Substitutions in a minibinder against a putative restriction endonuclease domain-containing protein

The starting design was a 63-residue minibinder that placed its first helix and third strand against the target, a putative restriction endonuclease domain-containing protein. All structures and binding effects reported here were computed rather than measured.

Target sequence: MAVMQQELTLGEAADRLARALPGHRVEILQGRLVVTPPPDGSHALSLSWLVVEFHGAGAREAGARYVQGVGLWLPTLPQDFAIPDFSVVDEDFRDAHVTKNYYAPNVFRMVVEVTSSNWSDDLGPKVECYAQAGVPVYLIADRKHDEVLLYTDPADGKYPDPHRYKRGQSVPVPESVGVSLELSVDTLLDGDD

Starting design: MIEVEEFEDKKIIIQLYRFPKSGAHEALDKIIEYIIKWLGDKKFTIDLIDYGDLAYFEVEAEK

Co-folded model of the target and the binder:
């Protein structure tokens, strides 16, 4: 009879790291543990502003919810998951529970990352991961390079080149999200309203 | 064996070598001690590298 070994999984390692480093976000991207410290107050204000904008646009009436810090189960490698800063999800997204606080990617209409110390992940592996997961809309408020990137229409596990938006412009939320809304680039980047 | 290497303005690498997979939980405890000591509030990545019966952790952070 084979004896089951007490091997450490990446998922267990992620749980241990999250407990050992309170306030840090732990993700598994393409088989690699990525541990990010808490971001600053401007980052938090941008996320709070997004809640207000989607609420005011009637996202709840459109069958959506808008959440922060909900895990997105990734199809890239067996234990991969991300935790988008902000997500617009189907109202019944909890029916798509996979494990822990992570949900199947098909209930995510849109994910938003506001860059912090992890900007290279948002611009690199996360673009690949969200495209392979089929996330219809991926928005990056890129504070490192002072612009907003909008990825849409993933096909064959890839996004086409993103639309880029500069200060003074607004980003139209794609119709697939279910709301009519334009998001100020300045507010996304600064957190001020 | 734990090694810590600092490159001037680029990155910090912490490696814990050649532990048996049955000891991986204890190895994780050990590498976490070094992460806390050396990395503070930095963003970092961890790879767990499998060599059959042995493994190692490699931790990388940018300065």
């Amino acid at each position: 009879m084979a004896v089951m070994q007490q091997e450490l999984t990446l998922g267990e390692a992620a749980d241990r790291l999250a407990r050992a480093l309170p306030g840090h976000r732990v993700e598994i991207l393409q088989g690699r543990l990525v541990v990010t410290p808490p971001p600053d107050g401007s980052h938090a204000l941008s996320l709070s502003w997004l809640v207000v904008e989607f609420h005011g646009a009637g996202a709840r009436e459109a069958g959506a919810r808008y959440v922060q810090g909900v895990g997105l189960w990734l199809p890239t490698l067996p234990q991969d998951f991300a935790i988008p800063d902000f997500s617009v999800v189907d109202e019944d997204f909890r029916d798509a529970h996979v494990t822990k606080n992570y949900y199947a990617p098909n209930v995510f209409r849109m994910v938003v990352e506001v860059t912090s110390s992890n900007w290279s992940d948002d611009l690199g592996p996360k673009v690949e991961c969200y495209a392979q997961a089929g996330v219809p809309v991926y928005l990056i408020a890129d504070r490192k390079h002072d612009e907003v990137l909008l990825y849409t229409d993933p096909a064959d596990g890839k996004y086409p080149d993103p639309h880029r938006y500069k200060r003074g412009q607004s980003v139209p939320v794609p119709e697939s999200v279910g709301v009519s809304l334009e998001l100020s680039v300045d507010t996304l980047l600064d957190g001020d309203d | 064996m734990i090694e810590v290497e600092e490159f001037e303005d680029k990155k910090i690498i912490i490696q814990l070598y050649r532990f048996p997979k049955s000891g991986a939980h204890e190895a994780l405890d050990k590498i976490i001690e070094y992460i806390i000591k050396w990395l503070g509030d930095k963003k970092f990545t961890i790879d767990l590298i499998d060599y059959g019966d042995l493994a190692y952790f490699e931790v990388e952070a940018e300065k």

Along the binder helix, Ala24, His25, Leu28, Ile32 and Ile36 covered a largely nonpolar surface formed by target Leu8, Ala13, Arg16, Leu17, Ala20 and Leu21. On the strand, binder Phe44 and Ile46 formed backbone hydrogen bonds with target Val35 and Leu33. Salt bridges joined binder Asp29, Lys43 and Asp47 to target Arg16, Asp121 and Arg32, respectively. Each design was made by substituting residues in the best binder so far, termed the baseline.

1. With alanine 24 to methionine and lysine 43 to asparagine, the predicted interaction was greatly weakened. Met24 kept alanine's contact with target Leu8. Loop residue 43 exchanged its salt bridge for a hydrogen bond to target Thr36 and packing against Pro37, Ser117 and Asn118. Either substitution could have been responsible.

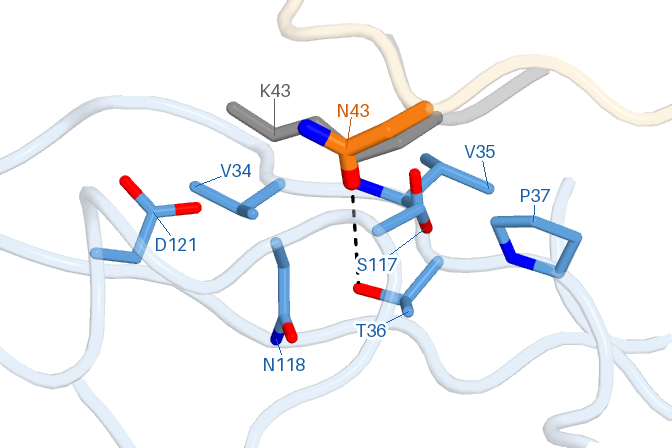
Lysine 43 to asparagine near target Thr36 and Asp121, with the old side chain gray, the new one orange and target residues blue. Throughout, dashed lines are the polar contacts of just the one model drawn; the text follows the consensus of the predictions, so the two can differ.

2. Lysine 43 to leucine with aspartate 47 to glutamate was predicted to bind worse than the baseline. Leu43 rested against target Thr36, Pro37, Ser117 and Asn118, while Glu47, although still acidic, found no stable partner. Losing the salt bridges at both positions was the likely cost.

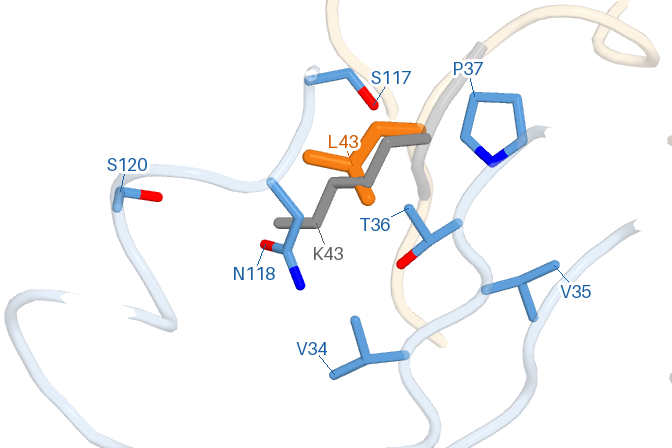
Lysine 43 to leucine near target Thr36, Pro37, Ser117 and Asn118.

3. Lysine 43 to isoleucine with threonine 45 to isoleucine weakened modelled binding. Ile43 touched target Ser117 and Asn118 but had no charge to offer Asp121. On the strand, Ile45 retained threonine's contact with target Arg32 and lost that with Val34.

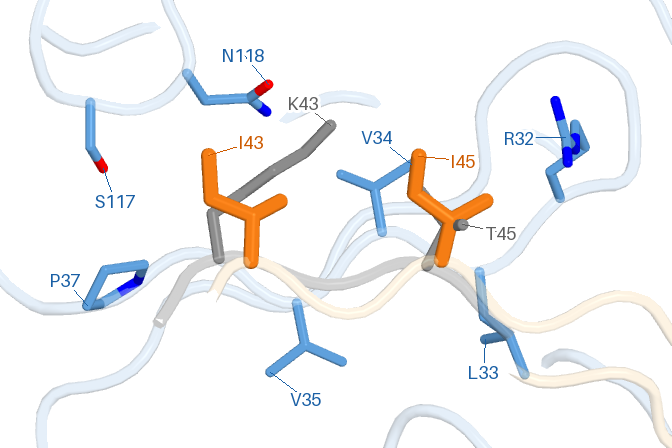
Lysine 43 and threonine 45 to isoleucine, near target Arg32, Val34 and Asn118.

4. With serine 22 to threonine, lysine 42 to tyrosine and lysine 43 to valine, expected affinity sank below the baseline. Among these loop residues, Thr22 reached target Gln5, and Tyr42 remained peripheral. Val43 traded the bridge to target Asp121 for nearby packing, which again appeared insufficient.

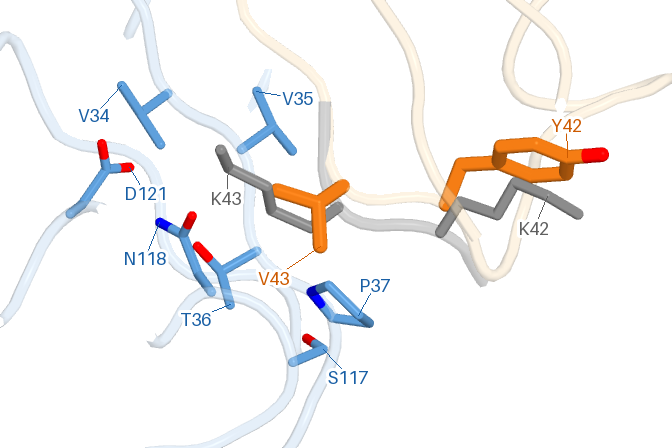
Lysine 43 to valine and lysine 42 to tyrosine, near target Val35, Pro37 and Asp121.

5. When histidine 25 to tryptophan and lysine 43 to isoleucine were introduced, predicted binding fell sharply. Trp25 spread over target Gln5, Leu8, Glu12 and Arg16 but lacked histidine's hydrogen bond to Arg16. The bridge to target Asp121 disappeared, and binder Phe44 left target Leu21. The substitutions' effects could not be separated.

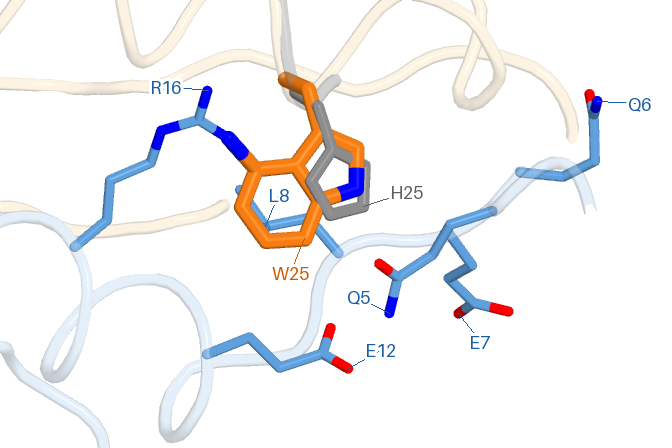
Histidine 25 to tryptophan near target Gln5, Leu8, Glu12 and Arg16.

6. In the glutamate 5 to lysine design, the computed interaction was preserved. Neither side chain at this first-strand position engaged the target, which probably explained the tolerance of charge reversal, although binder Lys21 lost contact with target Glu7. The starting design remained the baseline.

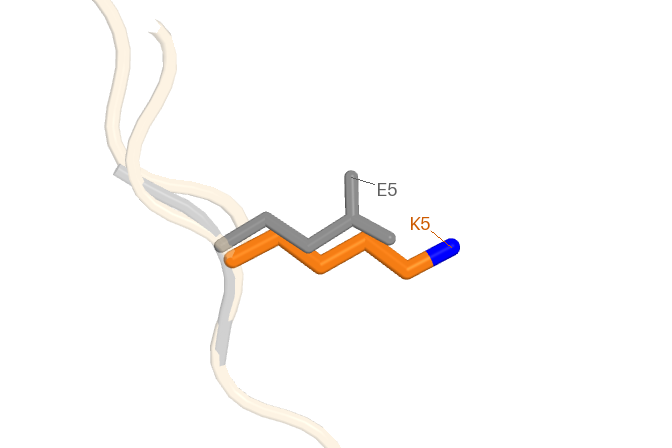
Glutamate 5 to lysine, with no target residue close enough to draw.

7. Leucine 48 to tyrosine was predicted to bind better and became the baseline. Leucine at this strand position had grazed target Leu8, and tyrosine only brushed Leu8 and Leu10, so local contacts explained little. Elsewhere, binder Lys21 gained a salt bridge to target Glu7 and binder Ile32 reached target Arg16, suggesting an indirect effect on fit.

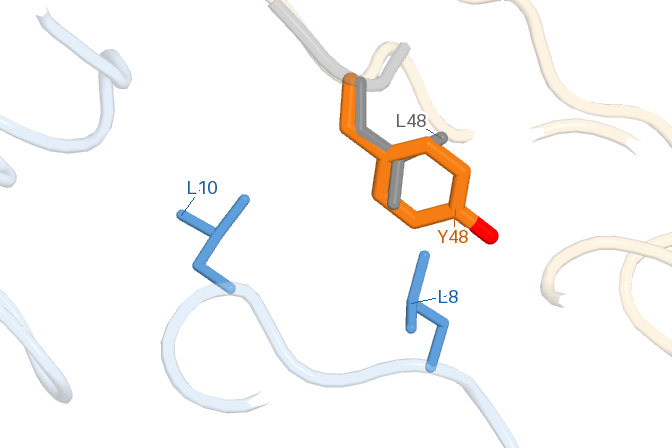
Leucine 48 to tyrosine near target Leu8 and Leu10.

8. Aspartate 41 to methionine with isoleucine 46 to glutamine greatly weakened predicted binding, and the binder could not be placed reliably. Asp41 had been peripheral, whereas Ile46 had nestled against target Leu17 and Leu33. Burying a polar amide between those leucines was the likelier cause, though it was not tested alone.

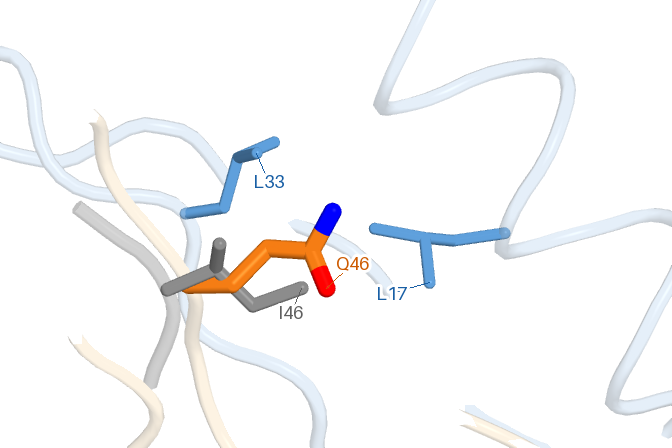
Isoleucine 46 to glutamine, superimposed on the earlier design's pose, near target Leu17 and Leu33.

9. With leucine 28 to tryptophan, expected affinity dropped far below the baseline. The indole kept leucine's partners, also touched target Leu17 and Leu33, and hydrogen-bonded to the Ala13 backbone. However, binder Ala24 lost target Leu8, and binder Ile46 lost target Leu17. The large ring apparently crowded out its neighbours in the interface core.

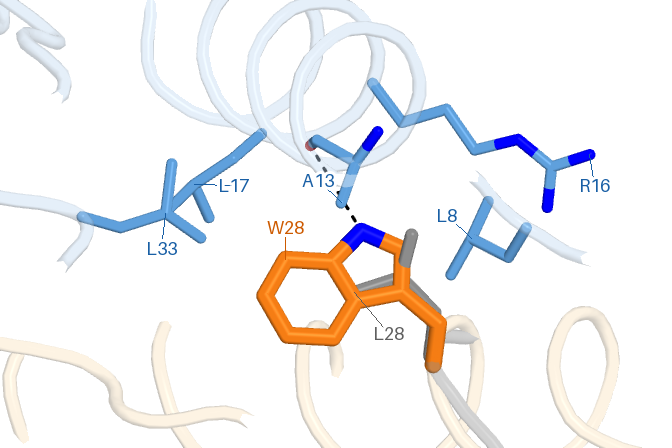
Leucine 28 to tryptophan among target Leu8, Ala13, Arg16, Leu17 and Leu33.

10. When lysine 43 to valine was introduced alone, modelled binding was weakened. Valine contacted target Thr36, Pro37, Ser117 and Asn118, and binder Thr45 gained a hydrogen bond to target Arg32. These gains seemingly could not replace the charge pairing with target Asp121, consistent with every earlier substitution of Lys43.

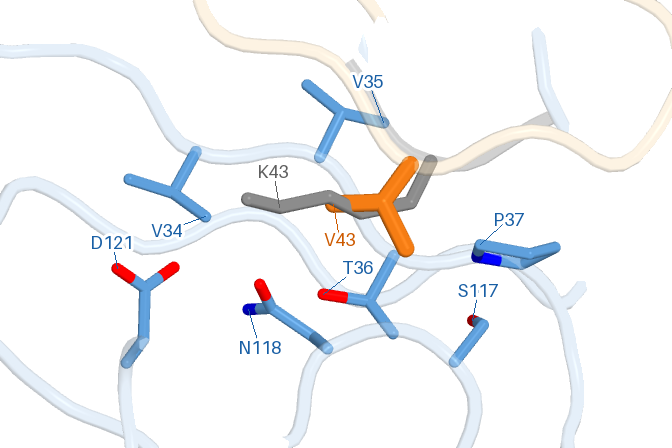
Lysine 43 to valine near target Pro37, Asn118 and Asp121.

11. In the isoleucine 32 to arginine design, the predicted interaction was severely weakened, and no dependable bound arrangement emerged. Ile32 had lain against Arg16, Leu17 and Ala20 on the target helix. Arginine would bring charge onto this nonpolar patch, beside a like charge, which plausibly disrupted the packing of the helices.

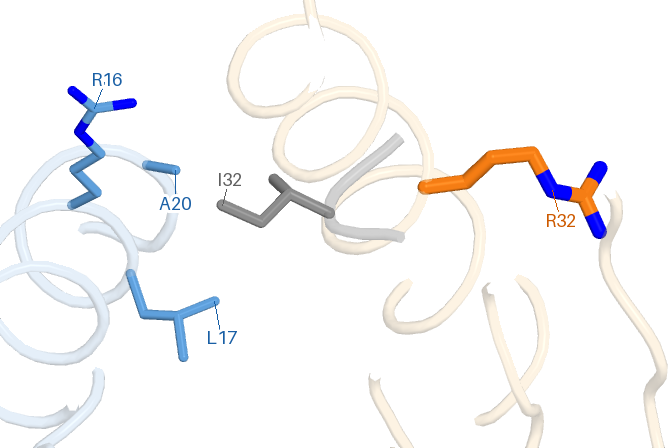
Isoleucine 32 to arginine near target Arg16, Leu17 and Ala20.

12. Lysine 21 to asparagine with alanine 24 to methionine was computed to bind far worse than the baseline. Loop residue 21 gave up its salt bridge to target Glu7 and hydrogen-bonded to the Leu8 backbone. Met24 again reached only target Leu8, while binder Thr45 lost target Val34. Both Met24 designs fared very poorly, hinting at limited room, but neither isolated that substitution.

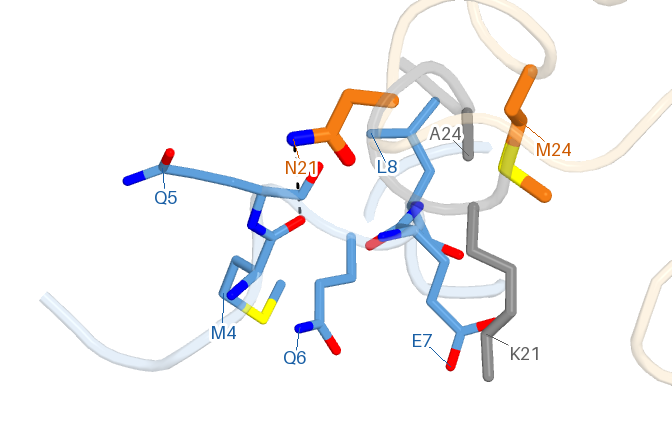
Lysine 21 to asparagine and alanine 24 to methionine near target Glu7 and Leu8, with the old binder superimposed on the new pose.

13. Lysine 11 to aspartate with phenylalanine 44 to valine strengthened predicted binding, and both were carried forward. Loop residue 11 made no lasting target contact in either form. Val44 kept the backbone bond to target Val35 but shed phenylalanine's packing against Leu17, Leu21 and Val35. Meanwhile, binder Ile35 reached target Leu21, and binder Lys43 added contact with target Val34 and a hydrogen bond to Ser120. The smaller, strand-favoring valine may have let its neighbours settle closer, although a contribution from Asp11 was not excluded.

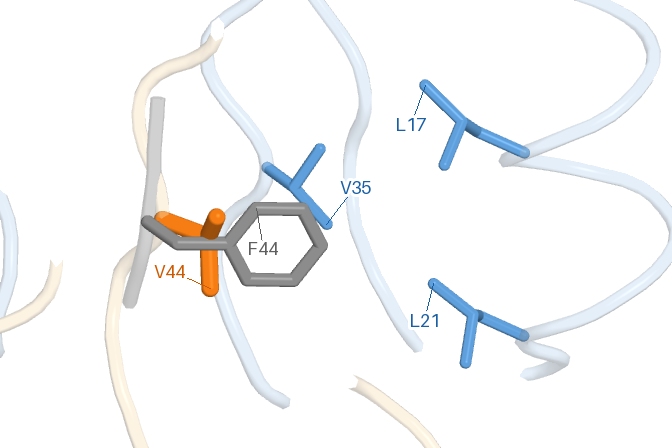
Phenylalanine 44 to valine near target Leu17, Leu21 and Val35.

14. With aspartate 9 to asparagine, histidine 25 to tryptophan and threonine 45 to isoleucine, expected affinity rose above the baseline, and all three were retained. Trp25 lost histidine's hydrogen bond to target Arg16, kept the one to the Gln6 backbone, and extended packing from Leu8 to Glu12, Ala13 and Arg16. Ile45 lay against target Arg32 as threonine had, residue 9 stayed outside the interface, and binder Phe57 regained contact with target Leu8. The broader ring was a plausible but unproven contributor. Trp25 and Ile45 had each appeared in a poorer design, but those also lacked Lys43.

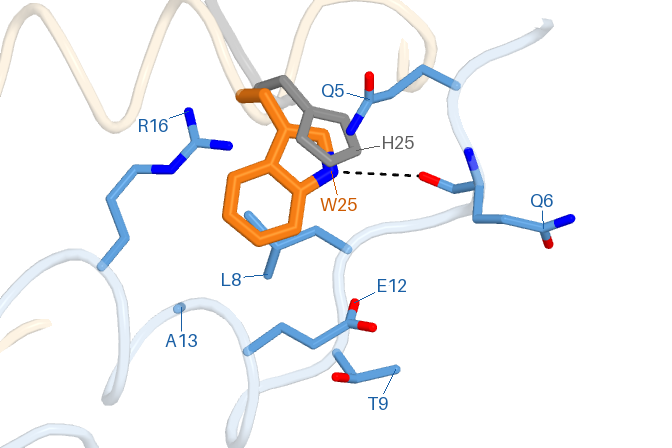
Histidine 25 to tryptophan near target Gln6, Leu8, Glu12, Ala13 and Arg16.

15. When isoleucine 46 to tyrosine was introduced, computed binding was much weaker. Tyrosine preserved the strand pairing and isoleucine's partners, adding target Val35. However, binder Lys21 lost its bridge to target Glu7, and binder Trp25 and Lys43 parted from target Ala13 and Val34, respectively. The extra bulk probably shifted the whole binder.

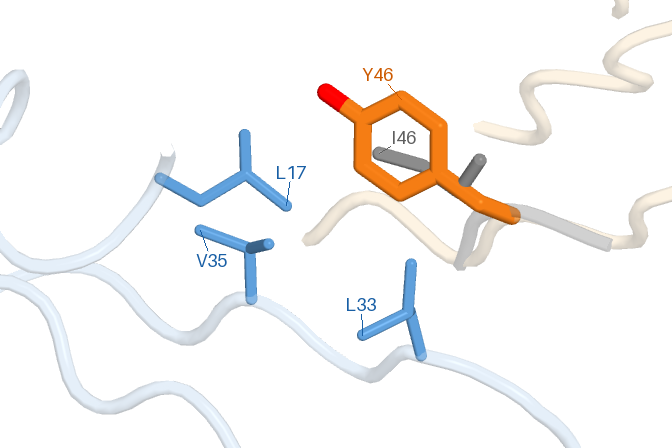
Isoleucine 46 to tyrosine near target Leu17, Leu33 and Val35.

16. In the aspartate 41 to glycine design, the predicted interaction was essentially unchanged, and the baseline stood. Both residues only skimmed target Pro37. Binder Gly40 lost its backbone hydrogen bond to target His24, suggesting that neither this bond nor the aspartate side chain was essential.

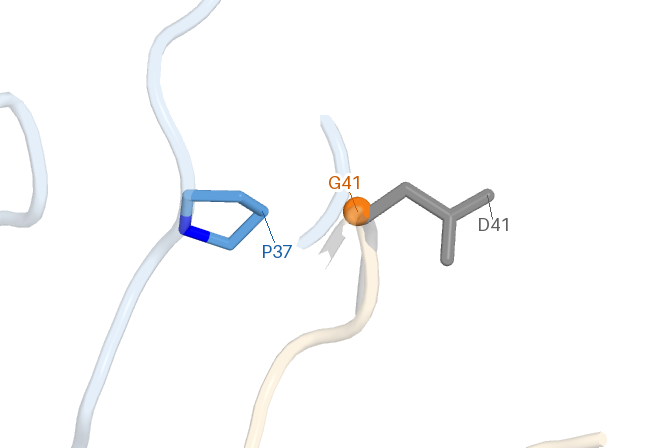
Aspartate 41 to glycine near target Pro37.

17. Aspartate 41 to tyrosine with valine 44 to alanine was predicted to bind far worse than the baseline. Tyr41 made no persistent contact, and Ala44 kept the backbone bond to target Val35. Binder Gly40 and Lys43 lost target His24 and Val34, respectively. These modest changes did not fully explain the drop; alanine may have supported the strand poorly, or tyrosine may have disturbed the loop.

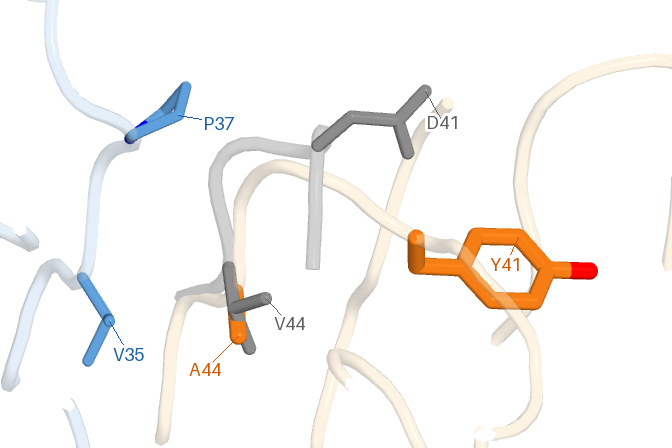
Valine 44 to alanine and aspartate 41 to tyrosine, near target Val35 and Pro37.

Design 14 was the best overall, with a confidently modelled interface and far better predicted binding than the starting design. It carried Asn9, Asp11, Trp25, Val44, Ile45 and Tyr48.

Final design: MIEVEEFENKDIIIQLYRFPKSGAWEALDKIIEYIIKWLGDKKVIIDYIDYGDLAYFEVEAEK

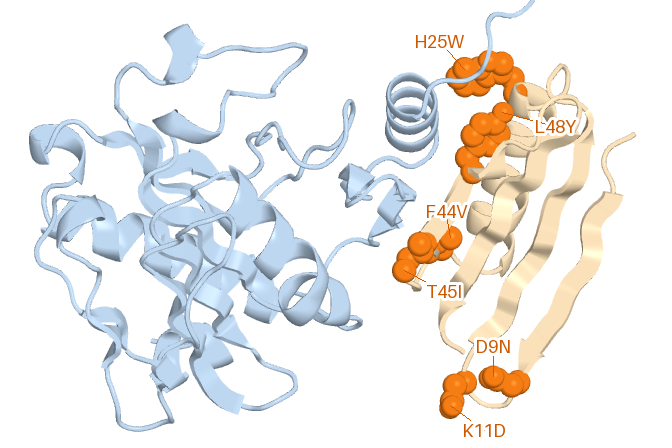
The final complex, with the target pale blue, the binder pale orange and side chains that differ from the start as orange spheres.

Overall, the predictions favored a binder helix with closely fitted nonpolar side chains over the target surface from Leu8 to Leu21. This meant alanine at binder position 24, leucine at 28 and isoleucines at 32, 35 and 36, with room for tryptophan at 25. Alongside it, they favored a strand paired with target Leu33 and Val35, carrying β-branched residues at binder positions 44 to 46 and tyrosine at 48. Around this core, binder Lys21, Asp29, Lys43 and Asp47 complemented target Glu7, Arg16, Asp121 and Arg32, with the strongest evidence for keeping Lys43. The predictions disfavored large aromatics at binder positions 28 and 46, arginine at 32 and neutral replacements at 43. Less certainly, because these were tested only in combination, they disfavored bulk at 24, alanine at 44 and a polar amide at 46.